The target is a LytTr DNA-binding domain-containing protein from Paenibacillus.

Target sequence: MLSVTTSQDGGKIEDIHIENIFYMAWEGTIDRSIIYSTEGTYYLPGPVKYWLNAINNMGYKFLHVDRATIINTENVVSVNSIYKEAYFESEITKRSVRCEIVNHRYKSFMEELTVMNPRVVLT

Starting minibinder sequence: NLLTEEQVISLLEEELEKLAEKAKKSSDKDKLMNEFSSRVSKILEKSGDEDIANEILILAEDLFDMNEAYSEKKGDEFMDKVKEVFQ

Structure prediction before any mutation:
């Protein structure tokens, strides 16, 4: 469980399941990390580097996809090697959640991802 | 044309000096670190070895977090690790 807020200015405090998180991204214009999950979009103070360490110390397997974004590797279903995008469901549409892996991290990311989540489909 | 290892190291040292000076004056750490990372990436494109370039760029991103203040210790650590990558 992770205590988060419903808006960038606070809103309400809610507890969410970390296992339901797709990815988290730091947004400098609002000074918040944004959480994208099956339960909705939520907010935390502090950068994703801080939250990566805290979450993985609890036994989860999050990885950087770029300096400002971390992905929950256990929720990744597939990665498109042409677009360098991770998807969290098998039937992909225009509205499917996706997370881009920056070019300079792609090789190392894929090496770690396949160890952490051997079920991932590579396309 | 490609840069030699010594030229890459020298240019990265110059960018660190610029970062150190800008960090004394700037309140916008995100912008400062994005500009630094972009300059480092452009230098590394000229290195001729994509794996080395990517490794050094990841080092820069990990050592110079946009929410942490620049320190001379981090600058020295970065250059030490850069030299190790070239070995």
């Amino acid at each position: 469980m992770l205590s988060v807020t419903t808006s960038q200015d606070g809103g309400k405090i809610e507890d969410i399941h970390i296992e339901n998180i797709f990815y988290m991204a730091w947004e400098g214009t609002i000074d918040r990390s944004i959480i994208y999950s099956t339960e909705g979009t939520y907010y935390l103070p502090g950068p994703v580097k801080y939250w990566l360490n805290a979450i993985n110390n609890m036994g989860y397997k999050f990885l950087h996809v770029d300096r400002a974004t971390i992905i929950n590797t256990e929720n990744v279903v597939s990665v498109n090697s042409i677009y360098k995008e991770a998807y969290f469901e098998s039937e992909i549409t225009k509205r499917s959640v996706r997370c881009e892996i920056v070019n300079h991290r792609y090789k190392s990311f894929m090496e770690e991802l396949t160890v952490m989540n051997p079920r991932v489909v590579l396309t | 044309n490609l840069l030699t290892e010594e030229q890459v190291i020298s240019l990265l040292e110059e960018e660190l000096e610029k970062l150190a000076e800008k960090a004394k004056k700037s309140s916008d750490k995100d912008k400062l670190m994005n500009e630094f990372s972009s300059r480092v990436s452009k230098i590394l494109e000229k290195s001729g070895d994509e794996d080395i370039a990517n490794e050094i760029l990841i080092l820069a991103e990990d050592l110079f977090d946009m929410n942490e203040a620049y320190s001379e210790k981090k600058g020295d650590e970065f250059m030490d690790k850069v030299k190790e990558v070239f070995q």

All structures and changes in binding described here are computed predictions, not measurements.

Q: Round 1 makes D51Q and D62W in the binder's third helix. How does the variant compare with the starting design?

A: It is a far poorer predicted binder. Binder Asp51 originally forms a salt bridge with target Lys107, while binder Asp62 has one with target Arg105 and a backbone hydrogen bond with target Lys49. With both acids replaced, the binder cannot be placed reliably. Lost charge pairing is a likely cause, though the two mutations' effects cannot be separated.

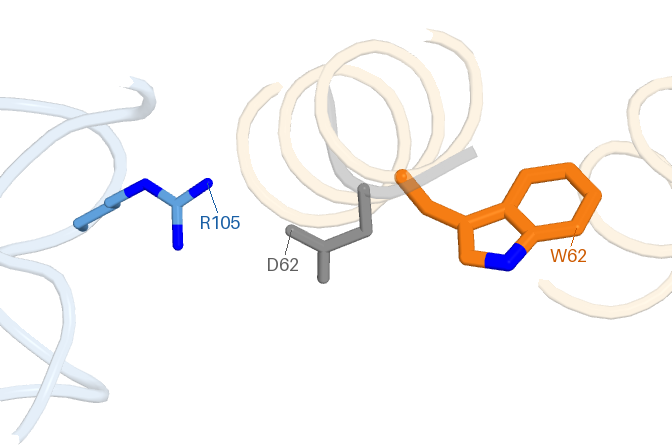
D62W near target Arg105, laid onto the earlier design's pose, with the old side chain gray, the new one orange and the target's residues blue. The close-ups each come from a single predicted structure, whose polar contacts are dashed; some don't hold up in repeat predictions, and the text doesn't count them.

Q: Round 2 returns to the starting design and makes E61N in the third helix. What does a shorter, neutral side chain do?

A: It is expected to reduce affinity sharply. Binder Glu61 lies against the target's Arg67 and His104, hydrogen-bonds to that histidine and forms a salt bridge with target Arg105. Asparagine probably lacks the reach and charge to hold this network together, and no dependable binding arrangement emerges.

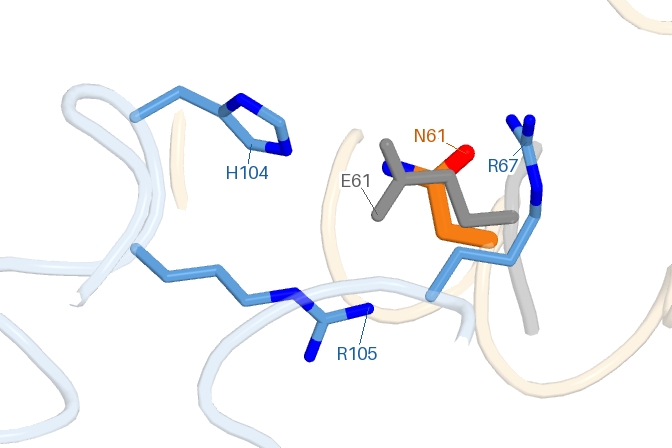
E61N with target Arg67, His104 and Arg105.

Q: What happens in round 3, when E61Y puts an aromatic ring at the same position?

A: Binding is predicted to be severely impaired. Tyrosine can hydrogen-bond, but it is bulkier than glutamate and cannot replace the salt bridge to target Arg105. Either difference could explain why the binder's placement becomes uncertain.

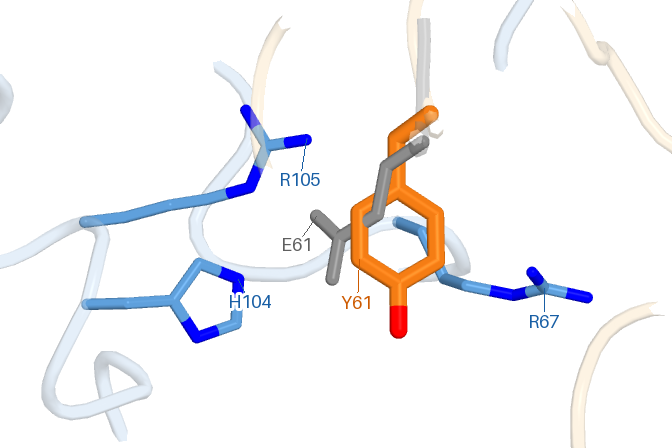
E61Y laid onto the earlier design's pose, beside target Arg67, His104 and Arg105.

Q: Round 4 tries E61M. How does a flexible, nonpolar side chain fare?

A: This variant is a much poorer predicted binder, with no well-defined position on the target. Methionine roughly matches glutamate's reach but lacks the carboxylate that engages target His104 and Arg105, suggesting that length alone is insufficient.

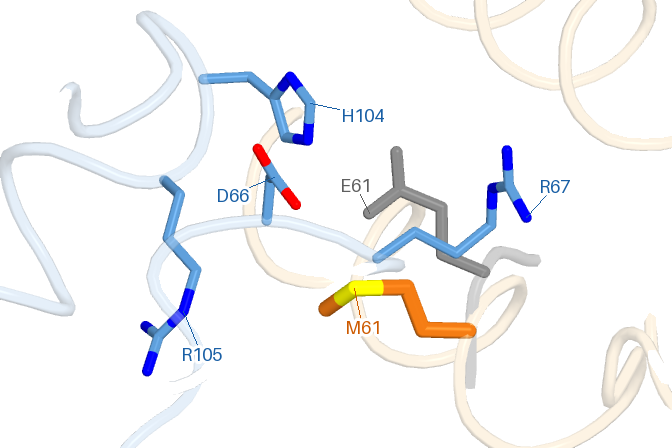
E61M among target Asp66, Arg67, His104 and Arg105.

Q: Round 5 combines N54K and L57Y, about a turn apart on the third helix. What is the effect?

A: The pair is expected to reduce affinity greatly. Binder Asn54 and Leu57 both rest against target His104 beforehand, and the variant yields no trustworthy complex. Lysine brings positive charge toward an already basic surface and tyrosine may crowd the histidine, so either could contribute.

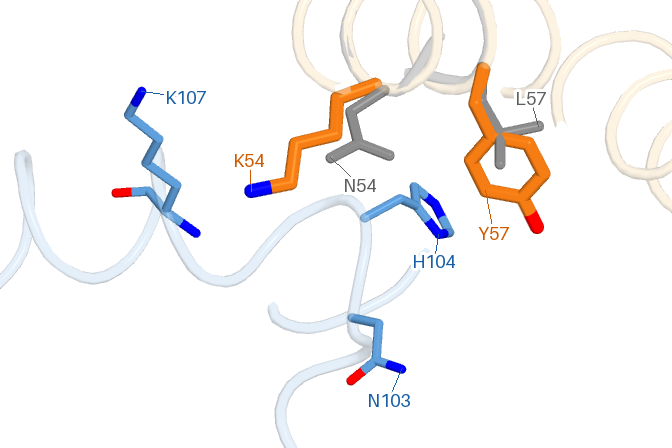
N54K and L57Y laid onto the earlier design's pose, with target Asn103, His104 and Lys107.

Q: In round 6, L57N makes that leucine site polar. How does binding respond?

A: The mutation is predicted to impair binding. Binder Leu57 offers a nonpolar surface to the ring of target His104, and with asparagine the docking becomes uncertain. As the two side chains are broadly similar in shape, leucine's hydrophobic character probably matters.

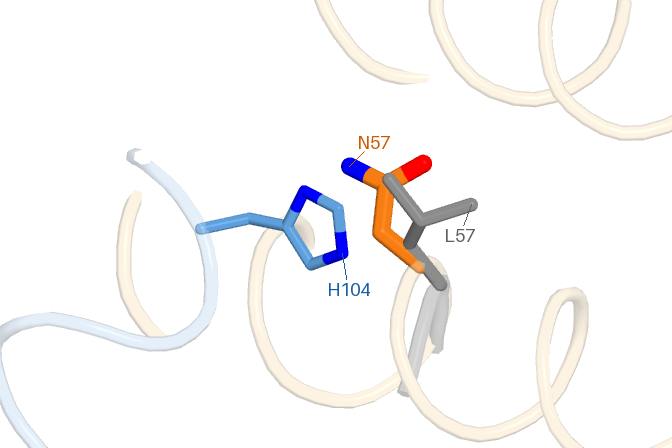
L57N next to target His104.

Q: Round 7 makes M66Q in the binder loop after the third helix. What follows?

A: The result is a poorer predicted binder. Binder Met66 nestles against target Trp26, Arg67 and Ala68, whereas the glutamine variant has no reliable fit. A polar amide may be less suited than methionine to these aromatic and aliphatic surfaces.

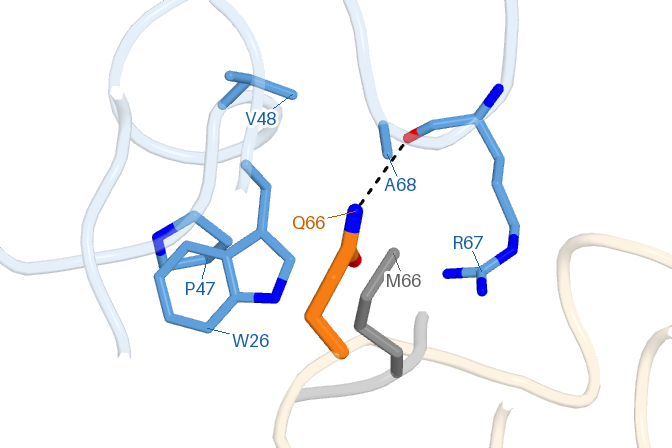
M66Q with target Trp26, Pro47, Val48, Arg67 and Ala68.

Q: Round 8 introduces K29S in the binder's second helix. What does this do to affinity?

A: It is expected to enhance affinity, and K29S is carried forward in the new best design so far. Neither lysine nor serine keeps a consistent contact with the target here, so direct contacts do not explain the gain. Removing a positive charge may make the binder more compatible with a basic site.

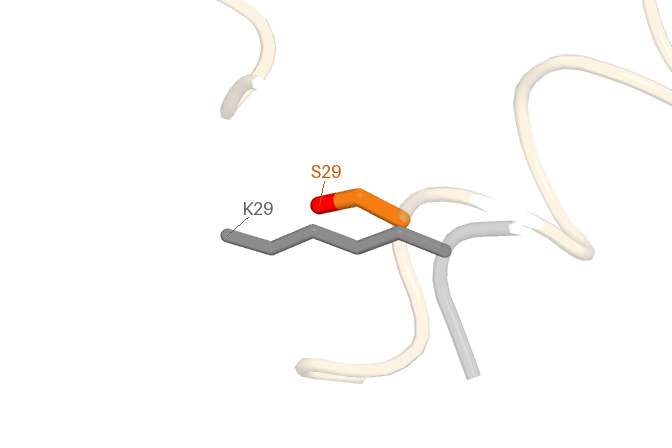
K29S, with no target residue near enough to be drawn.

Q: Round 9 adds D30N in the second helix and M66E in the loop to the K29S design. How do they fare?

A: Together they are predicted to impair binding badly. In the best design so far, binder Asp30 only grazes target Trp26 and Gly28, and binder Met66 leans on target Arg67. The new Asn30 hydrogen-bonds to that arginine, while the new Glu66 forms a salt bridge with it and touches target Trp26. Binder Met33 also meets the arginine, but binder Asn34 and Ser37 lose their hydrogen bonds to it, and binder Glu61 loses its packing against target His104. The new interactions appear to displace a more favorable arrangement.

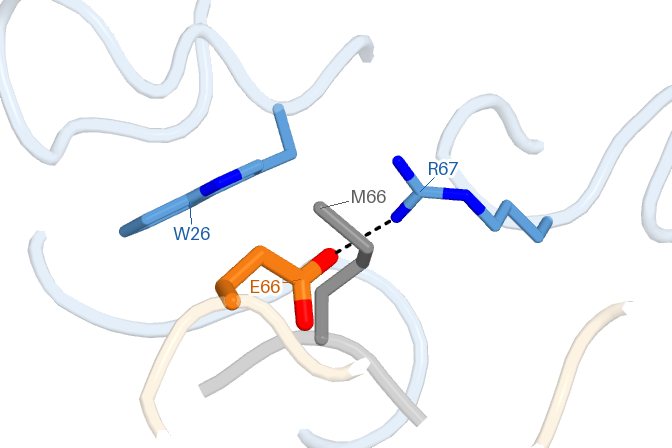
M66E beside target Trp26 and Arg67.

Q: What comes of round 10, which pairs D30G in the second helix with I58L in the third?

A: A far poorer predicted binder comes of it. Binder Gly30 has no lasting target contact, while binder Leu58 touches target His104 as well as the Arg105 that isoleucine meets. Around target Lys49, binder Asp65 gains a salt bridge, but binder Glu68 loses one and binder Asp62 loses its backbone hydrogen bond. Glycine may loosen the helix, or leucine's different branching may shift the interface.

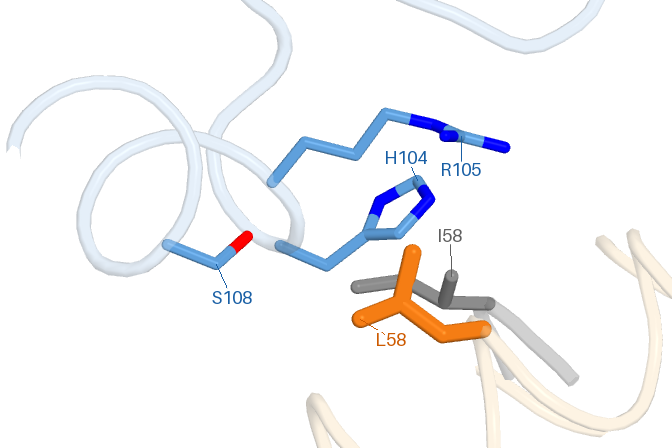
I58L with target His104, Arg105 and Ser108.

Q: Round 11 makes L57Y alone on the best design so far. What is the outcome?

A: Affinity is expected to fall steeply. Tyrosine sits against target His104 just as leucine does, so the contacts leave the drop unexplained. The larger, more polar side chain may simply fit this spot less well.

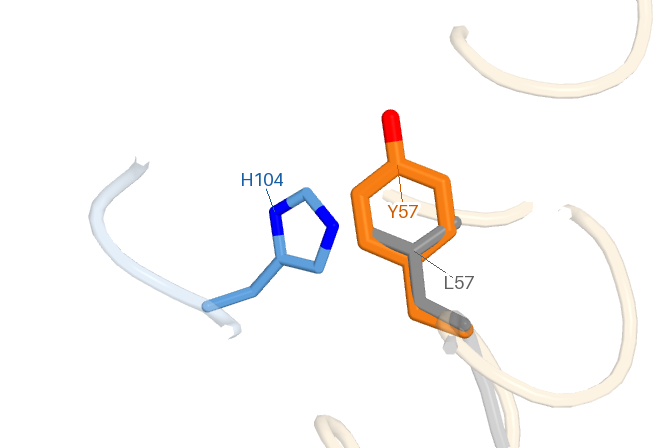
L57Y beside target His104.

Q: Round 12 places rings on the second and third helices with S37Y and L57H. How does the variant compare?

A: It is a poorer predicted binder. Binder His57 keeps the contact with target His104, while binder Tyr37 lies against target Arg67 in place of serine's hydrogen bond. In the binder's loop, Asn67 loses contact with target Trp26, and binder Glu68 loses its salt bridge to target Lys49. One or both rings may nudge the binder enough to disturb the loop.

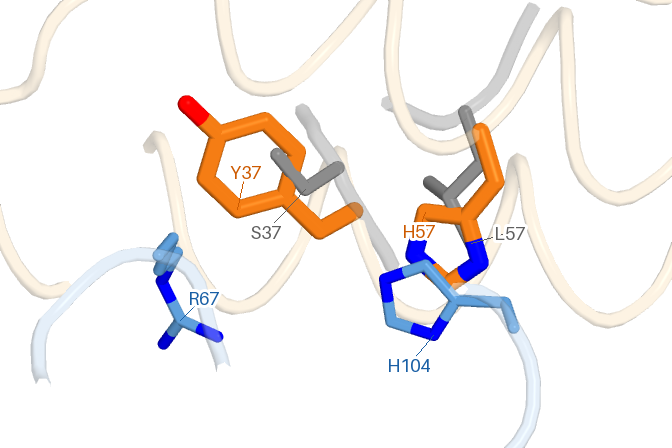
S37Y and L57H with target Arg67 and His104.

Q: In round 13, M66D puts a short acid in the loop. What happens?

A: This is predicted to impair binding heavily. Binder Met66 rests along target Arg67, and with aspartate the complex is no longer well defined. Although an acid could pair with arginine, this position seems to depend on methionine's longer, nonpolar chain.

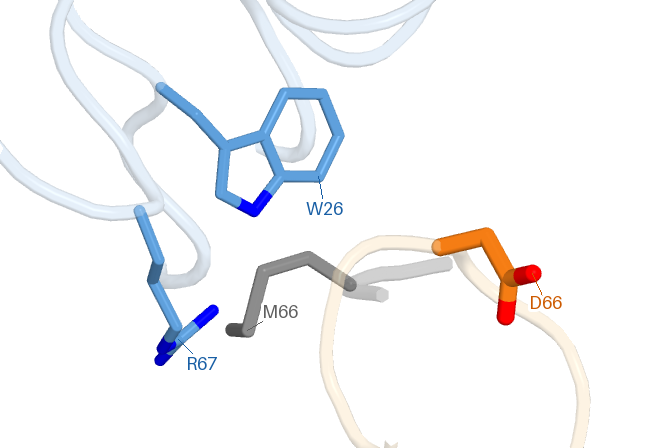
M66D near target Trp26 and Arg67.

Q: Round 14 changes two third-helix neighbors through A60R and E61S. What is their combined effect?

A: They are expected to reduce affinity greatly, and the binder's position becomes unclear. Binder Ala60 just brushes target Arg67, so an arginine there could cause crowding and repulsion. Serine also lacks the reach and charge with which binder Glu61 engages target His104 and Arg105. The loss cannot be assigned to either mutation alone.

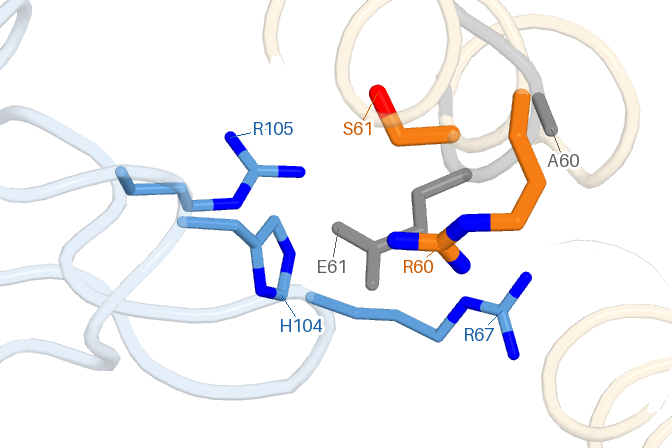
A60R and E61S laid onto the earlier design's pose, with target Arg67, His104 and Arg105.

Q: Round 15 tries M66W. How does a large aromatic side chain do in the loop?

A: It gives a much poorer predicted binder. Where methionine contacts target Arg67, tryptophan lies against target Trp26 and Pro47. Binder Asp30 gains a salt bridge to the arginine, but binder Ser37 loses its hydrogen bond to it. The binder's Asn67 and Glu68 also lose their respective contacts with the target's Trp26 and Lys49. The ring's bulk probably displaces its neighbors, so hydrophobicity alone seems insufficient.

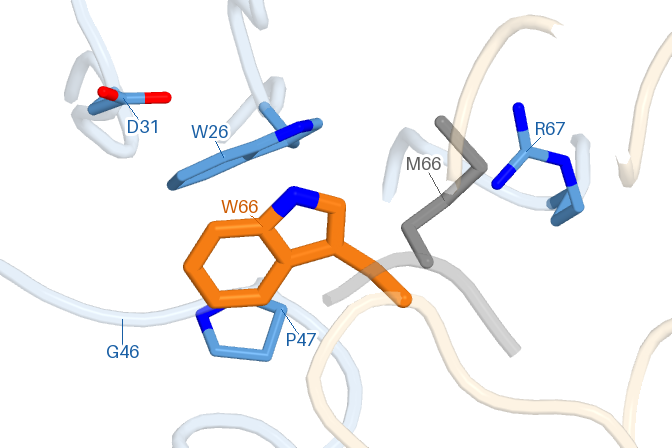
M66W with target Trp26, Asp31, Gly46, Pro47 and Arg67.

Q: Round 16 makes E61Q and D62E in the third helix, turning one acid into an amide and lengthening the next. What results?

A: Binding is predicted to be strongly impaired, with no convincing placement on the target. Binder Glu61 and Asp62 both form salt bridges with target Arg105. Glutamine keeps the first residue's shape without its charge, and glutamate keeps the second's charge at a different reach. The result fits a need for binder Glu61, although D62E may contribute.

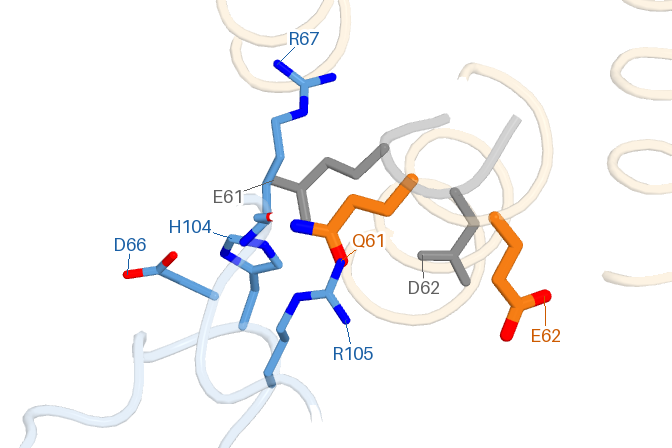
E61Q and D62E laid onto the earlier design's pose, among target Asp66, Arg67, His104 and Arg105.

Q: Round 17 makes D30N in the second helix and N54D in the third. How does this exchange of acid and amide fare?

A: It yields a better predicted binder, and both mutations join K29S in the best design so far. Binder Asn30 settles against target Trp26, which aspartate only skims, and binder Asp54 keeps asparagine's contact with target His104. A neutral amide may sit more comfortably by the tryptophan, while an acid may suit the basic surroundings of the histidine. Neither mutation is tested alone, so the credit belongs to the pair.

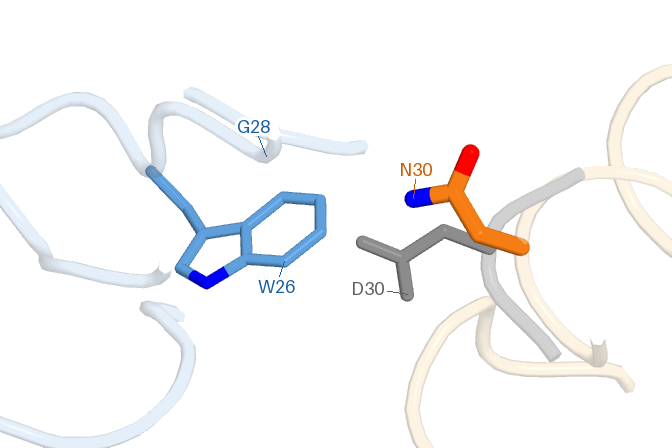
D30N with target Trp26 and Gly28.

Q: Round 18 adds a hydroxyl to this design's third helix with A60S. What does it do?

A: It is expected to reduce affinity sharply. Binder Ala60 makes only glancing contact with target Arg67, and serine has no consistent target partner. Binder Asn30 leaves target Trp26 to hydrogen-bond with the arginine, while binder Asn34 and Ser37 lose their hydrogen bonds to it. Round 9 shows a similar rearrangement, suggesting that it matters which residues hold this arginine.

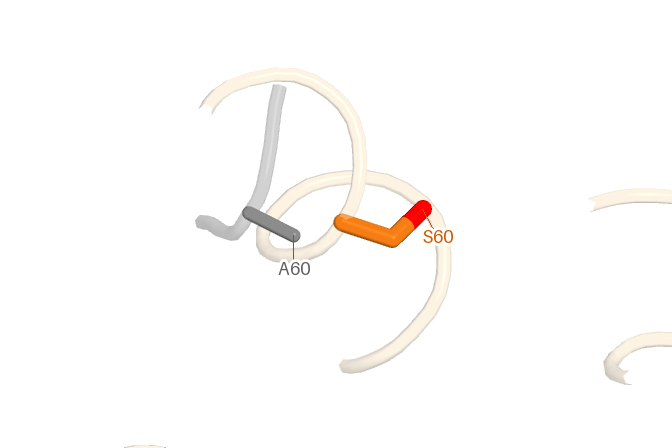
A60S, with no target residue close enough to be shown.

The best design overall carries K29S, D30N and N54D. It is a far better predicted binder than the starting design, and its interface is modelled with confidence.

Final sequence: NLLTEEQVISLLEEELEKLAEKAKKSSDSNKLMNEFSSRVSKILEKSGDEDIADEILILAEDLFDMNEAYSEKKGDEFMDKVKEVFQ

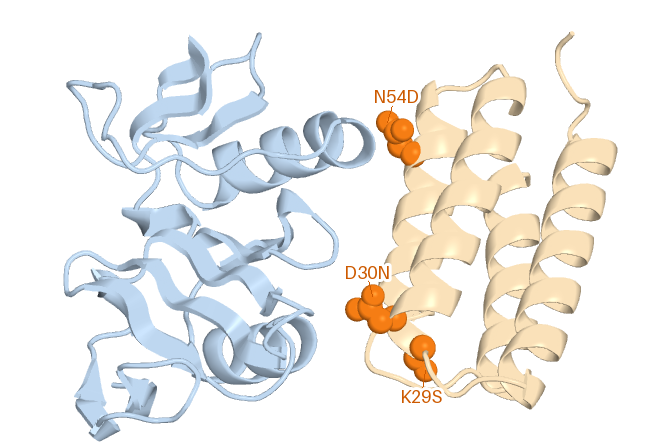
The final complex, with the target pale blue, the binder pale orange and the side chains that differ from the start as orange spheres.

Against this target, the predictions favor acids placed to meet a basic surface. Binder Glu61 is central, engaging target Arg67, His104 and Arg105, and every variant that replaces it is a far poorer predicted binder. Around it, the binder's Asp51, Asp62 and Glu68 pair with the target's Lys107, Arg105 and Lys49, respectively.

They also favor medium-sized nonpolar side chains: binder Leu57 against target His104, binder Ile58 against target Arg105, and binder Met66 against target Trp26 and Arg67. The binder's small polar Asn34 and Ser37 hold that arginine by hydrogen bonds, with alanine preferred over serine nearby at binder position 60. Serine is favored over lysine at binder position 29, as is the combination of binder Asn30 and Asp54.

The changes to avoid, by these predictions, are removing the acids that face target Arg105, putting polar or aromatic residues at binder positions 57 and 66, and gaining new contacts with target Arg67 at the expense of its hydrogen bonds to binder Asn34 and Ser37.